# Shaping a minibinder against SPP1 gp15

The target is head completion protein gp15, from Bacillus phage SPP1.

Target sequence: MDIQRVKRLLSITNDKHDEYLTEMVPLLVEFAKDECHNPFIDKDGNESIPSGVLIFVAKAAQFYMTNAGLTGRSMDTVSYNFATEIPSTILKKLNPYRKMAR

Starting binder: SPLERRLARLQQRHAYLIREVDKAQDAYAPILDKLRAQDMAAGGKKRDALIEQRDEVVKELQGIMFALMAKMEKTATQLEETEEQMEAAAQ

Folding the sequences together gives this model.
């Protein structure tokens, strides 16, 4: 996953967070696919993340970056519980992209 | 300085675009929530029609998000360029 798009969305112009974003962005993308029940695959079989989903990924990554207790544990954490940890105001950004799920 | 003023304007534009994303998502949320609730209650051809209607509204929102994201990425590129110019000027 190319973290440069996430960095642009967050106005990050340095490389201080590159190691963190390289790890977190793919995890958040996979979480978004699971939550939406949608692999986001185009007609050619390539991954095509909608703009609104990428904005979710950026905002969720920013949340973990700015919450020092969670970001400190995120680097050392074996697993994340994104569904319970990410604020509902950020999680709701996925709602338009959710396929028919329960 | 002129570069500092340009940087400030670009930062304000980025913040404005983030607010526009939130505004558009909030504007579409009530109708998408309503259509989803009707979809869950319906069956057969009525459910298919409601899914189609919801998909059209989502497509509308996706177009807005795509346009806003393109502007945000352009603004971010201009921010990067401005910071490089400021560093060059400072030696």
């Amino acid at each position: 996953m190319d973290i440069q798009r996430v960095k642009r969305l967050l106005s990050i112009t340095n490389d201080k967070h590159d190691e963190y974003l390289t790890e977190m962005v793919p995890l958040l993308v996979e979480f978004a696919k699971d939550e939406c029940h949608n692999p986001f695959i185009d007609k050619d079989g390539n991954e095509s993340i909608p703009s609104g989903v990428l904005i979710f990924v950026a905002k969720a990554a920013q949340f973990y970056m700015t919450n020092a207790g969670l970001t400190g544990r995120s680097m050392d954490t074996v697993s994340y519980n994104f569904a319970t940890e990410i604020p509902s105001t950020i999680l709701k950004k996925l709602n338009p992209y959710r396929k028919m799920a329960r | 300085s002129p570069l500092e003023r340009r940087l400030a304007r670009l930062q304000q534009r980025h913040a404005y675009l983030i607010r526009e994303v939130d505004k558009a998502q909030d504007a579409y949320a009530p109708i998408l929530d309503k259509l989803r609730a009707q979809d869950m209650a319906a069956g057969g051809k009525k459910r298919d029609a409601l899914i189609e209607q919801r998909d059209e509204v989502v497509k509308e929102l996706q177009g807005i998000m795509f346009a806003l994201m393109a502007k945000m990425e352009k603004t971010a590129t201009q921010l990067e360029e401005t910071e490089e110019q400021m560093e060059a000027a400072a030696q």

Every structure and binding outcome here is a computed prediction, and nothing has been measured.

## Polar contacts along the binder's helices

What do D22V, M69W and E73Y do to binding? They greatly reduce predicted binding, so the starting design remains the baseline. The binder's D22 and E73 form salt bridges with target K93 and R5, while its M69 nestles against target L9, S51 and L54. The variant has no reliable pose. Removing both charges while crowding a packed site could explain the loss.

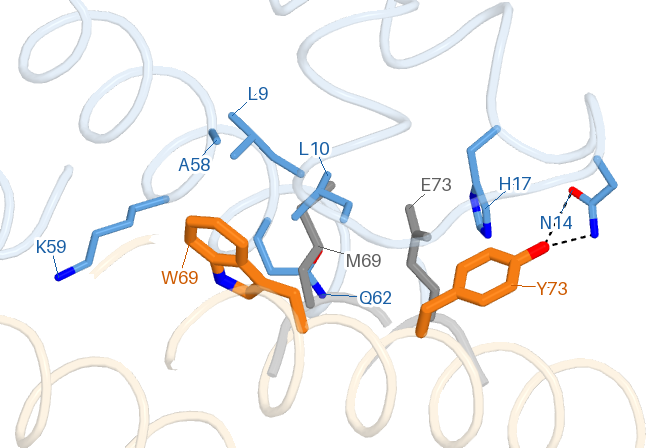
M69W and E73Y, with the old binder laid onto the new pose, show old side chains in gray, new ones in orange and target residues, including L9, L10 and K59, in blue. Dashes in these pictures mark polar contacts in a single prediction; a bond that most other predictions lack is treated as absent in the text.

Are D22Q, R54F and F66Q harmful or helpful to the complex? Harmful, the prediction says. Glutamine lacks the charge that pairs binder D22 with target K93, whereas binder R54 and F66 only graze the target. The bridge is a plausible cause, but the new pose is too uncertain to tell.

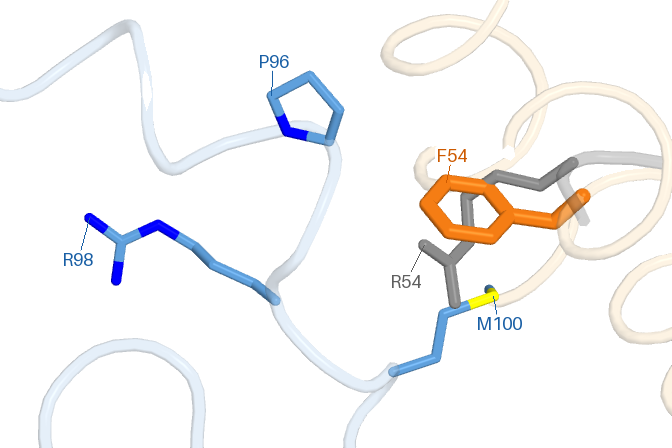
R54F is shown with target P96, R98 and M100.

Are H14F and R47K likely to strengthen binding? No, they are predicted to weaken it sharply. Binder H14 hydrogen-bonds to the target's L9 backbone and S11, which a phenylalanine ring cannot do. R47K conserves the charge at a marginal contact, so suspicion falls on H14F, though no dependable pose confirms it.

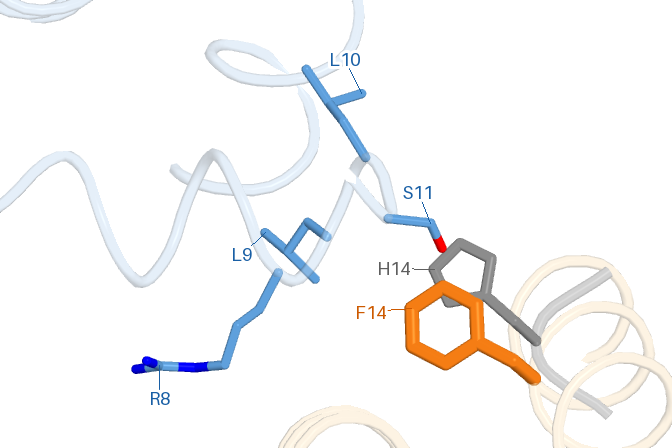
H14F is shown with target R8, L9, L10 and S11.

## Around the target's L9, Y97 and R8

How does binding respond to I18E, M72F and E83Y? Predicted binding falls, and the baseline stands. Binder E18 gains a salt bridge to target K59, and F72 still meets target L9. Binder Y83 rests on target T13 without glutamate's hydrogen bond, while the binder's D26 loses its bridge to target K92. These mixed changes identify no single cause.

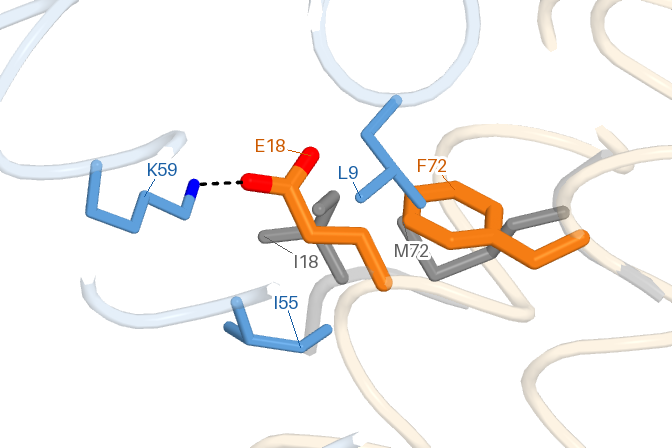
M72F and I18E appear with target L9, I55 and K59.

Do V21I, D48N and Q62D help or harm the complex? They help greatly in the prediction, and all are carried forward. On the binder's second helix, D62 keeps glutamine's packing against target Y97 and adds a hydrogen bond, a natural pairing of carboxylate and tyrosine. Binder I21 offers target I55 a larger hydrophobic side chain, while position 48 has no lasting contact before or after. The bond and the packing may both contribute.

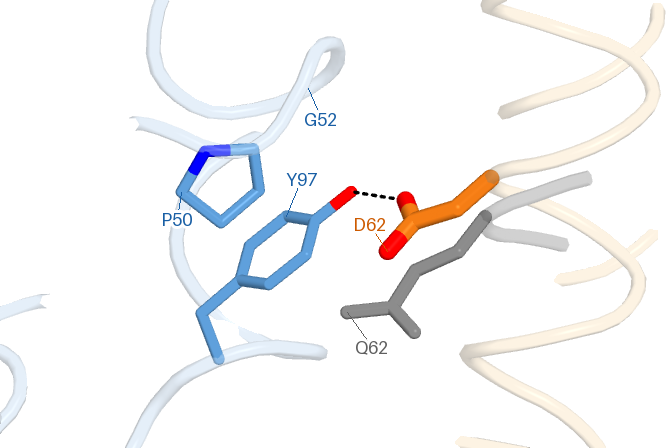
Q62D appears with target P50, G52 and Y97.

Should V58S and M72I tighten binding? No, they are predicted to be about neutral and are left behind. Binder V58 lies against target P96 and Y97, but serine hardly reaches P96. Binder I72 keeps target L9 and lets go of R8. New packing elsewhere, including binder I18 on target L9, may compensate.

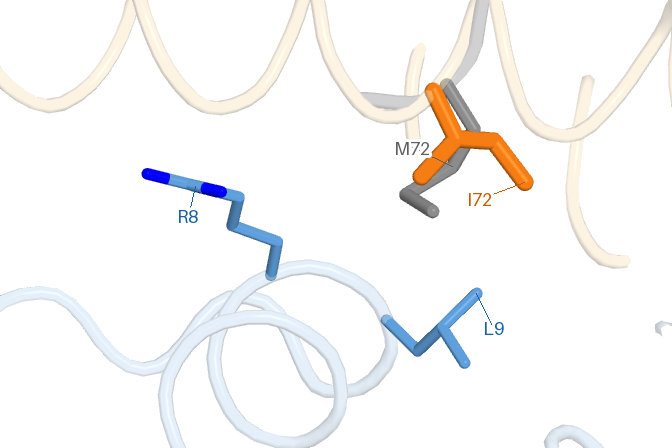
M72I appears with target R8 and L9.

What is the binding consequence of E52D and T77D? Predicted binding improves, and this variant becomes the baseline. Both second-helix positions previously offered little contact. Now binder D52 forms a salt bridge with target R102, and binder D77 with target R8. The binder's N48 and I51 also engage that R102. Pairing acids with these arginines seems useful, though the trial cannot divide the credit.

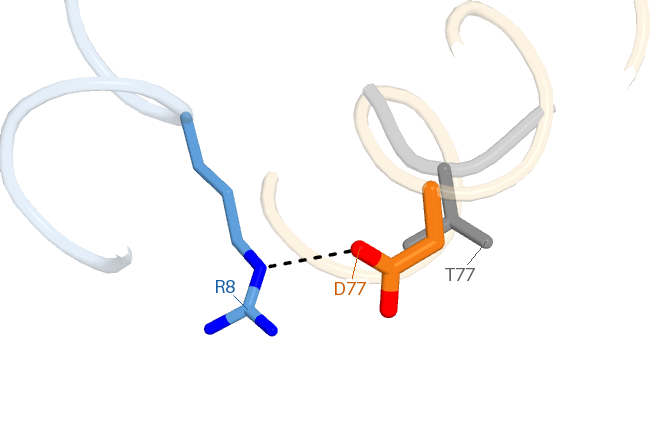
T77D is drawn with target R8.

## The target's tail and the patches at I55 and S11

Are Q25W, R36Y and F66S helpful or harmful? Neither, as modelled, so they are dropped. Binder W25 leans on target K92 and K93, but glutamine's hydrogen bond to K93 disappears, as does the bridge from binder D22. Binder Y36 removes a positive charge beside target R98, and S66 hydrogen-bonds to target S51. The gains and losses may cancel.

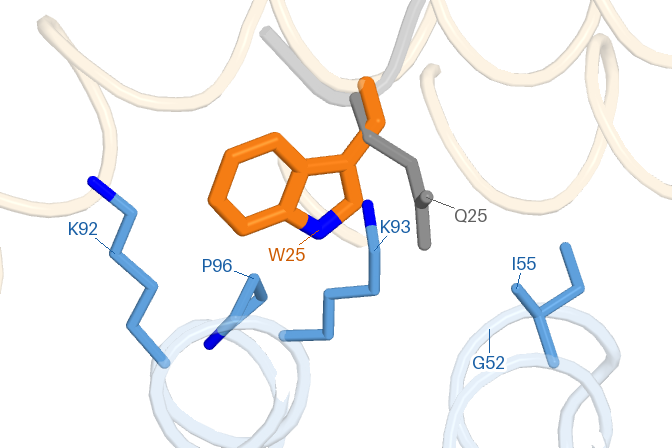
Q25W is drawn with target residues including I55, K92 and K93.

Are R36E, R54K and L79Q likely to improve binding? No, predicted binding hardly moves, and the baseline stays. Binder E36 meets target M100 without forming a bridge to R98. Binder K54 preserves arginine's hydrogen bond to the target's R98 backbone, and Q79 adds one to target S11. Binder N48 loses hold of target R102, perhaps offsetting any benefit.

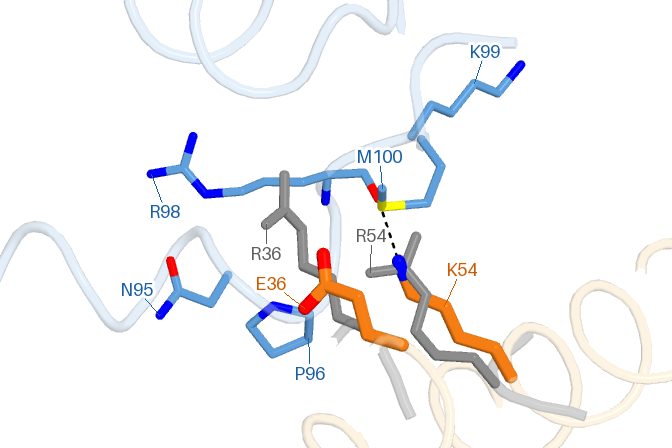
R54K and R36E are shown with target N95, P96, R98, K99 and M100.

What happens to binding with R36D and M65L? It is essentially unaltered in the prediction, and the baseline is kept. Aspartate at binder position 36 ends the like-charge encounter with target R98 but only brushes M100. Binder L65 retains methionine's contact with target I55 and gives up S51. Relieving that repulsion appears insufficient here.

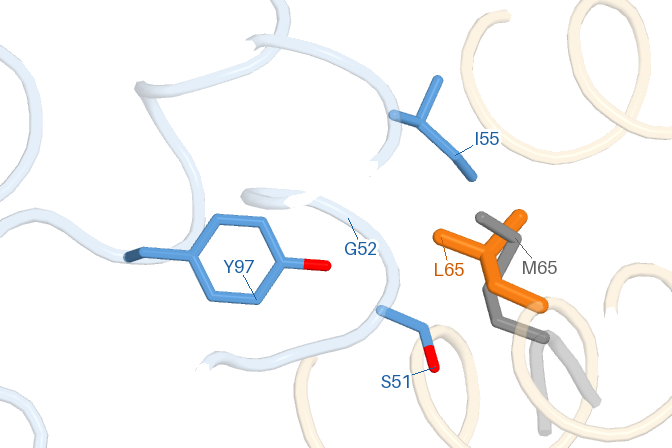
M65L is shown with target S51, G52, I55 and Y97.

Do H14Q, R36K and F66S harm or help? They harm predicted binding and are discarded. In this baseline, binder H14 hydrogen-bonds to the target's R8 backbone and packs against S11; glutamine makes only a hydrogen bond to S11. Binder K36 touches target M100, and S66 again bonds to target S51. Since F66S and other changes at position 36 occur in neutral trials, H14Q is the likeliest cause, though it is not isolated.

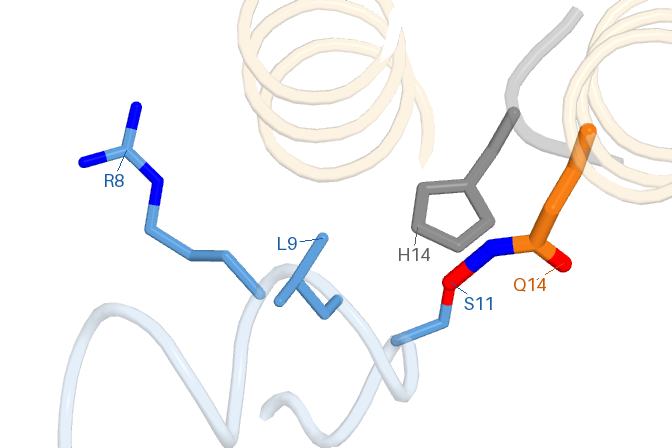
H14Q appears with target R8, L9 and S11.

Are R36D, D39I and M65L likely to strengthen binding? Yes, slightly, by prediction, and all join the baseline. R36D and M65L are neutral as a pair, so the difference points to D39I in this background. On the binder's first helix, D39 scarcely reaches target M100, whereas isoleucine packs against it. A hydrophobic partner probably suits that methionine better than an acid does.

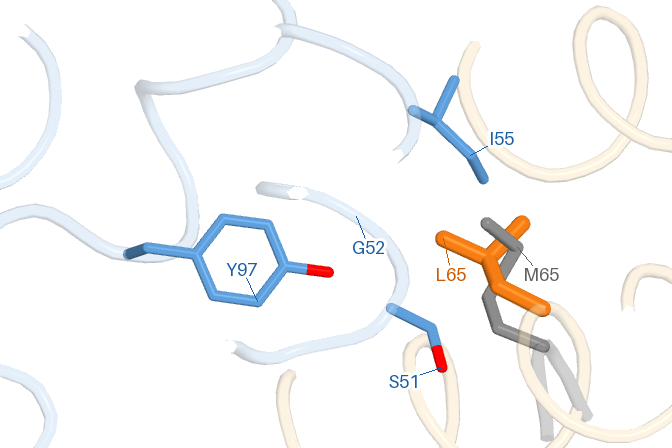
M65L is drawn with target S51, G52, I55 and Y97.

## Packing against the target's helices

How do Q25Y, D52E and D77Y affect binding? Predicted binding is much the same, so they are not kept. Binder Y25 trades a hydrogen bond to target K93 for one to the G52 backbone, and lies against I55 and K93. Binder positions 52 and 77 lose their bridges to target R102 and R8. However, the binder's R47 and N48 make new contacts with R102, and its E73 bridges to R8, which may cushion the loss.

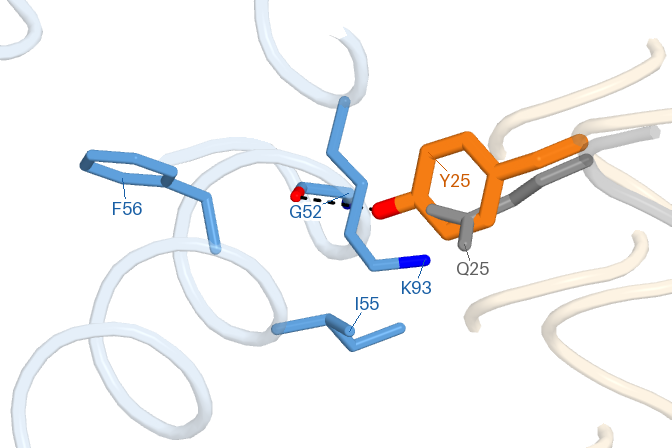
Q25Y is shown with target G52, I55, F56 and K93.

Are M69V and E80K harmful or helpful? Slightly helpful, as computed, and both are carried forward. The smaller binder V69 keeps target L9 and I55 while releasing S51 and L54. Binder K80 packs against target T13, which glutamate only skimmed, and binder E73 gains a bridge to target R8. Binder D62 loses contacts with target P50 and S51, so the source of the gain is unclear.

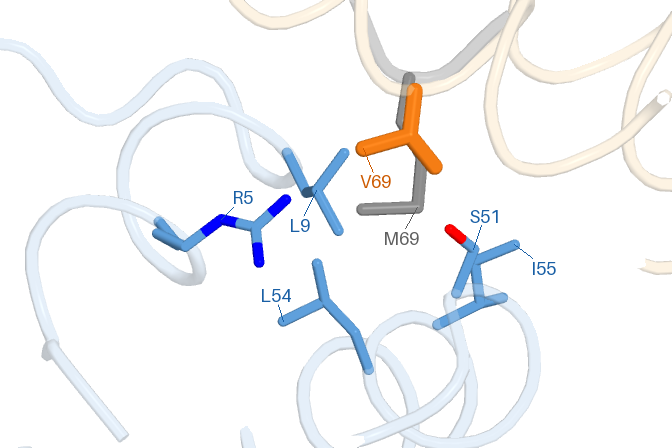
M69V appears with target R5, L9, S51, L54 and I55.

Should L32F and R54W strengthen binding? No, the predicted effect is about neutral, and the baseline holds. Binder F32 rests on target P96 as leucine does. Binder W54 keeps arginine's contacts with target P96 and M100, but replaces a hydrogen bond to the N95 backbone with packing. The larger rings seem mostly to repeat existing contacts.

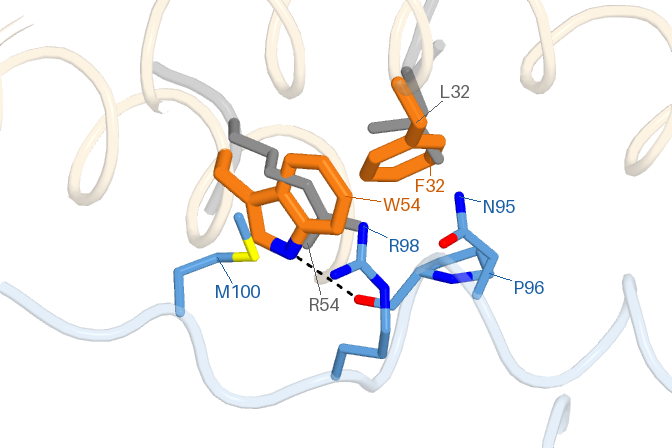
R54W and L32F are drawn with target N95, P96, R98 and M100.

## The interface as a whole

The best design carries V21I, R36D, D39I, D48N, E52D, Q62D, M65L, M69V, T77D and E80K. It is predicted to bind far better than the start, with a confidently modelled interface.

Final binder: SPLERRLARLQQRHAYLIREIDKAQDAYAPILDKLDAQIMAAGGKKRNALIDQRDEVVKELDGILFALVAKMEKTADQLKETEEQMEAAAQ

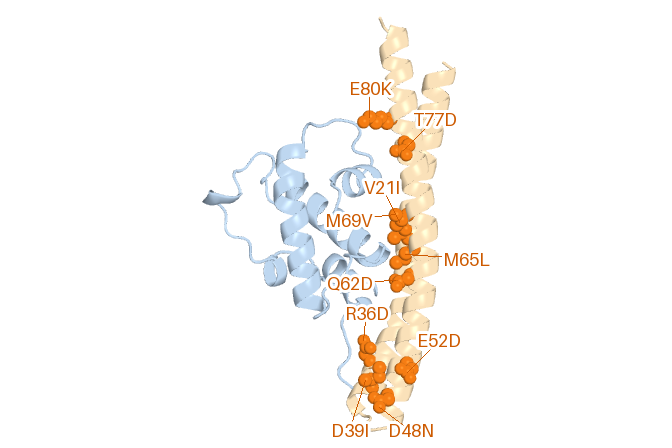
The final complex shows the target in pale blue and the binder in pale orange, with side chains that differ from the start as orange spheres.

The predictions favor a hydrophobic strip along both binder helices: I21, L65 and V69 against target I55; V69 and M72 against target L9; L32, V58 and L61 against target P96; and I39 and I51 against target M100.

Around that strip, they favor acids facing the target's basic residues, with binder D22 at K93, D52 at R102, E73 at R5 and R8, and D77 at R8. The bridges from D52 and D77 appear replaceable when neighbors take over. Hydrogen-bonding partners complete the surface: binder H14 for the target backbone around L9, D62 for target Y97, and E83 for target T13.

The predictions argue against replacing binder H14 or removing the charge of D22, since every such variant fares worse, although always alongside other mutations. They also give no reason to add aromatic bulk, as no trial introducing phenylalanine, tyrosine or tryptophan improves on its baseline.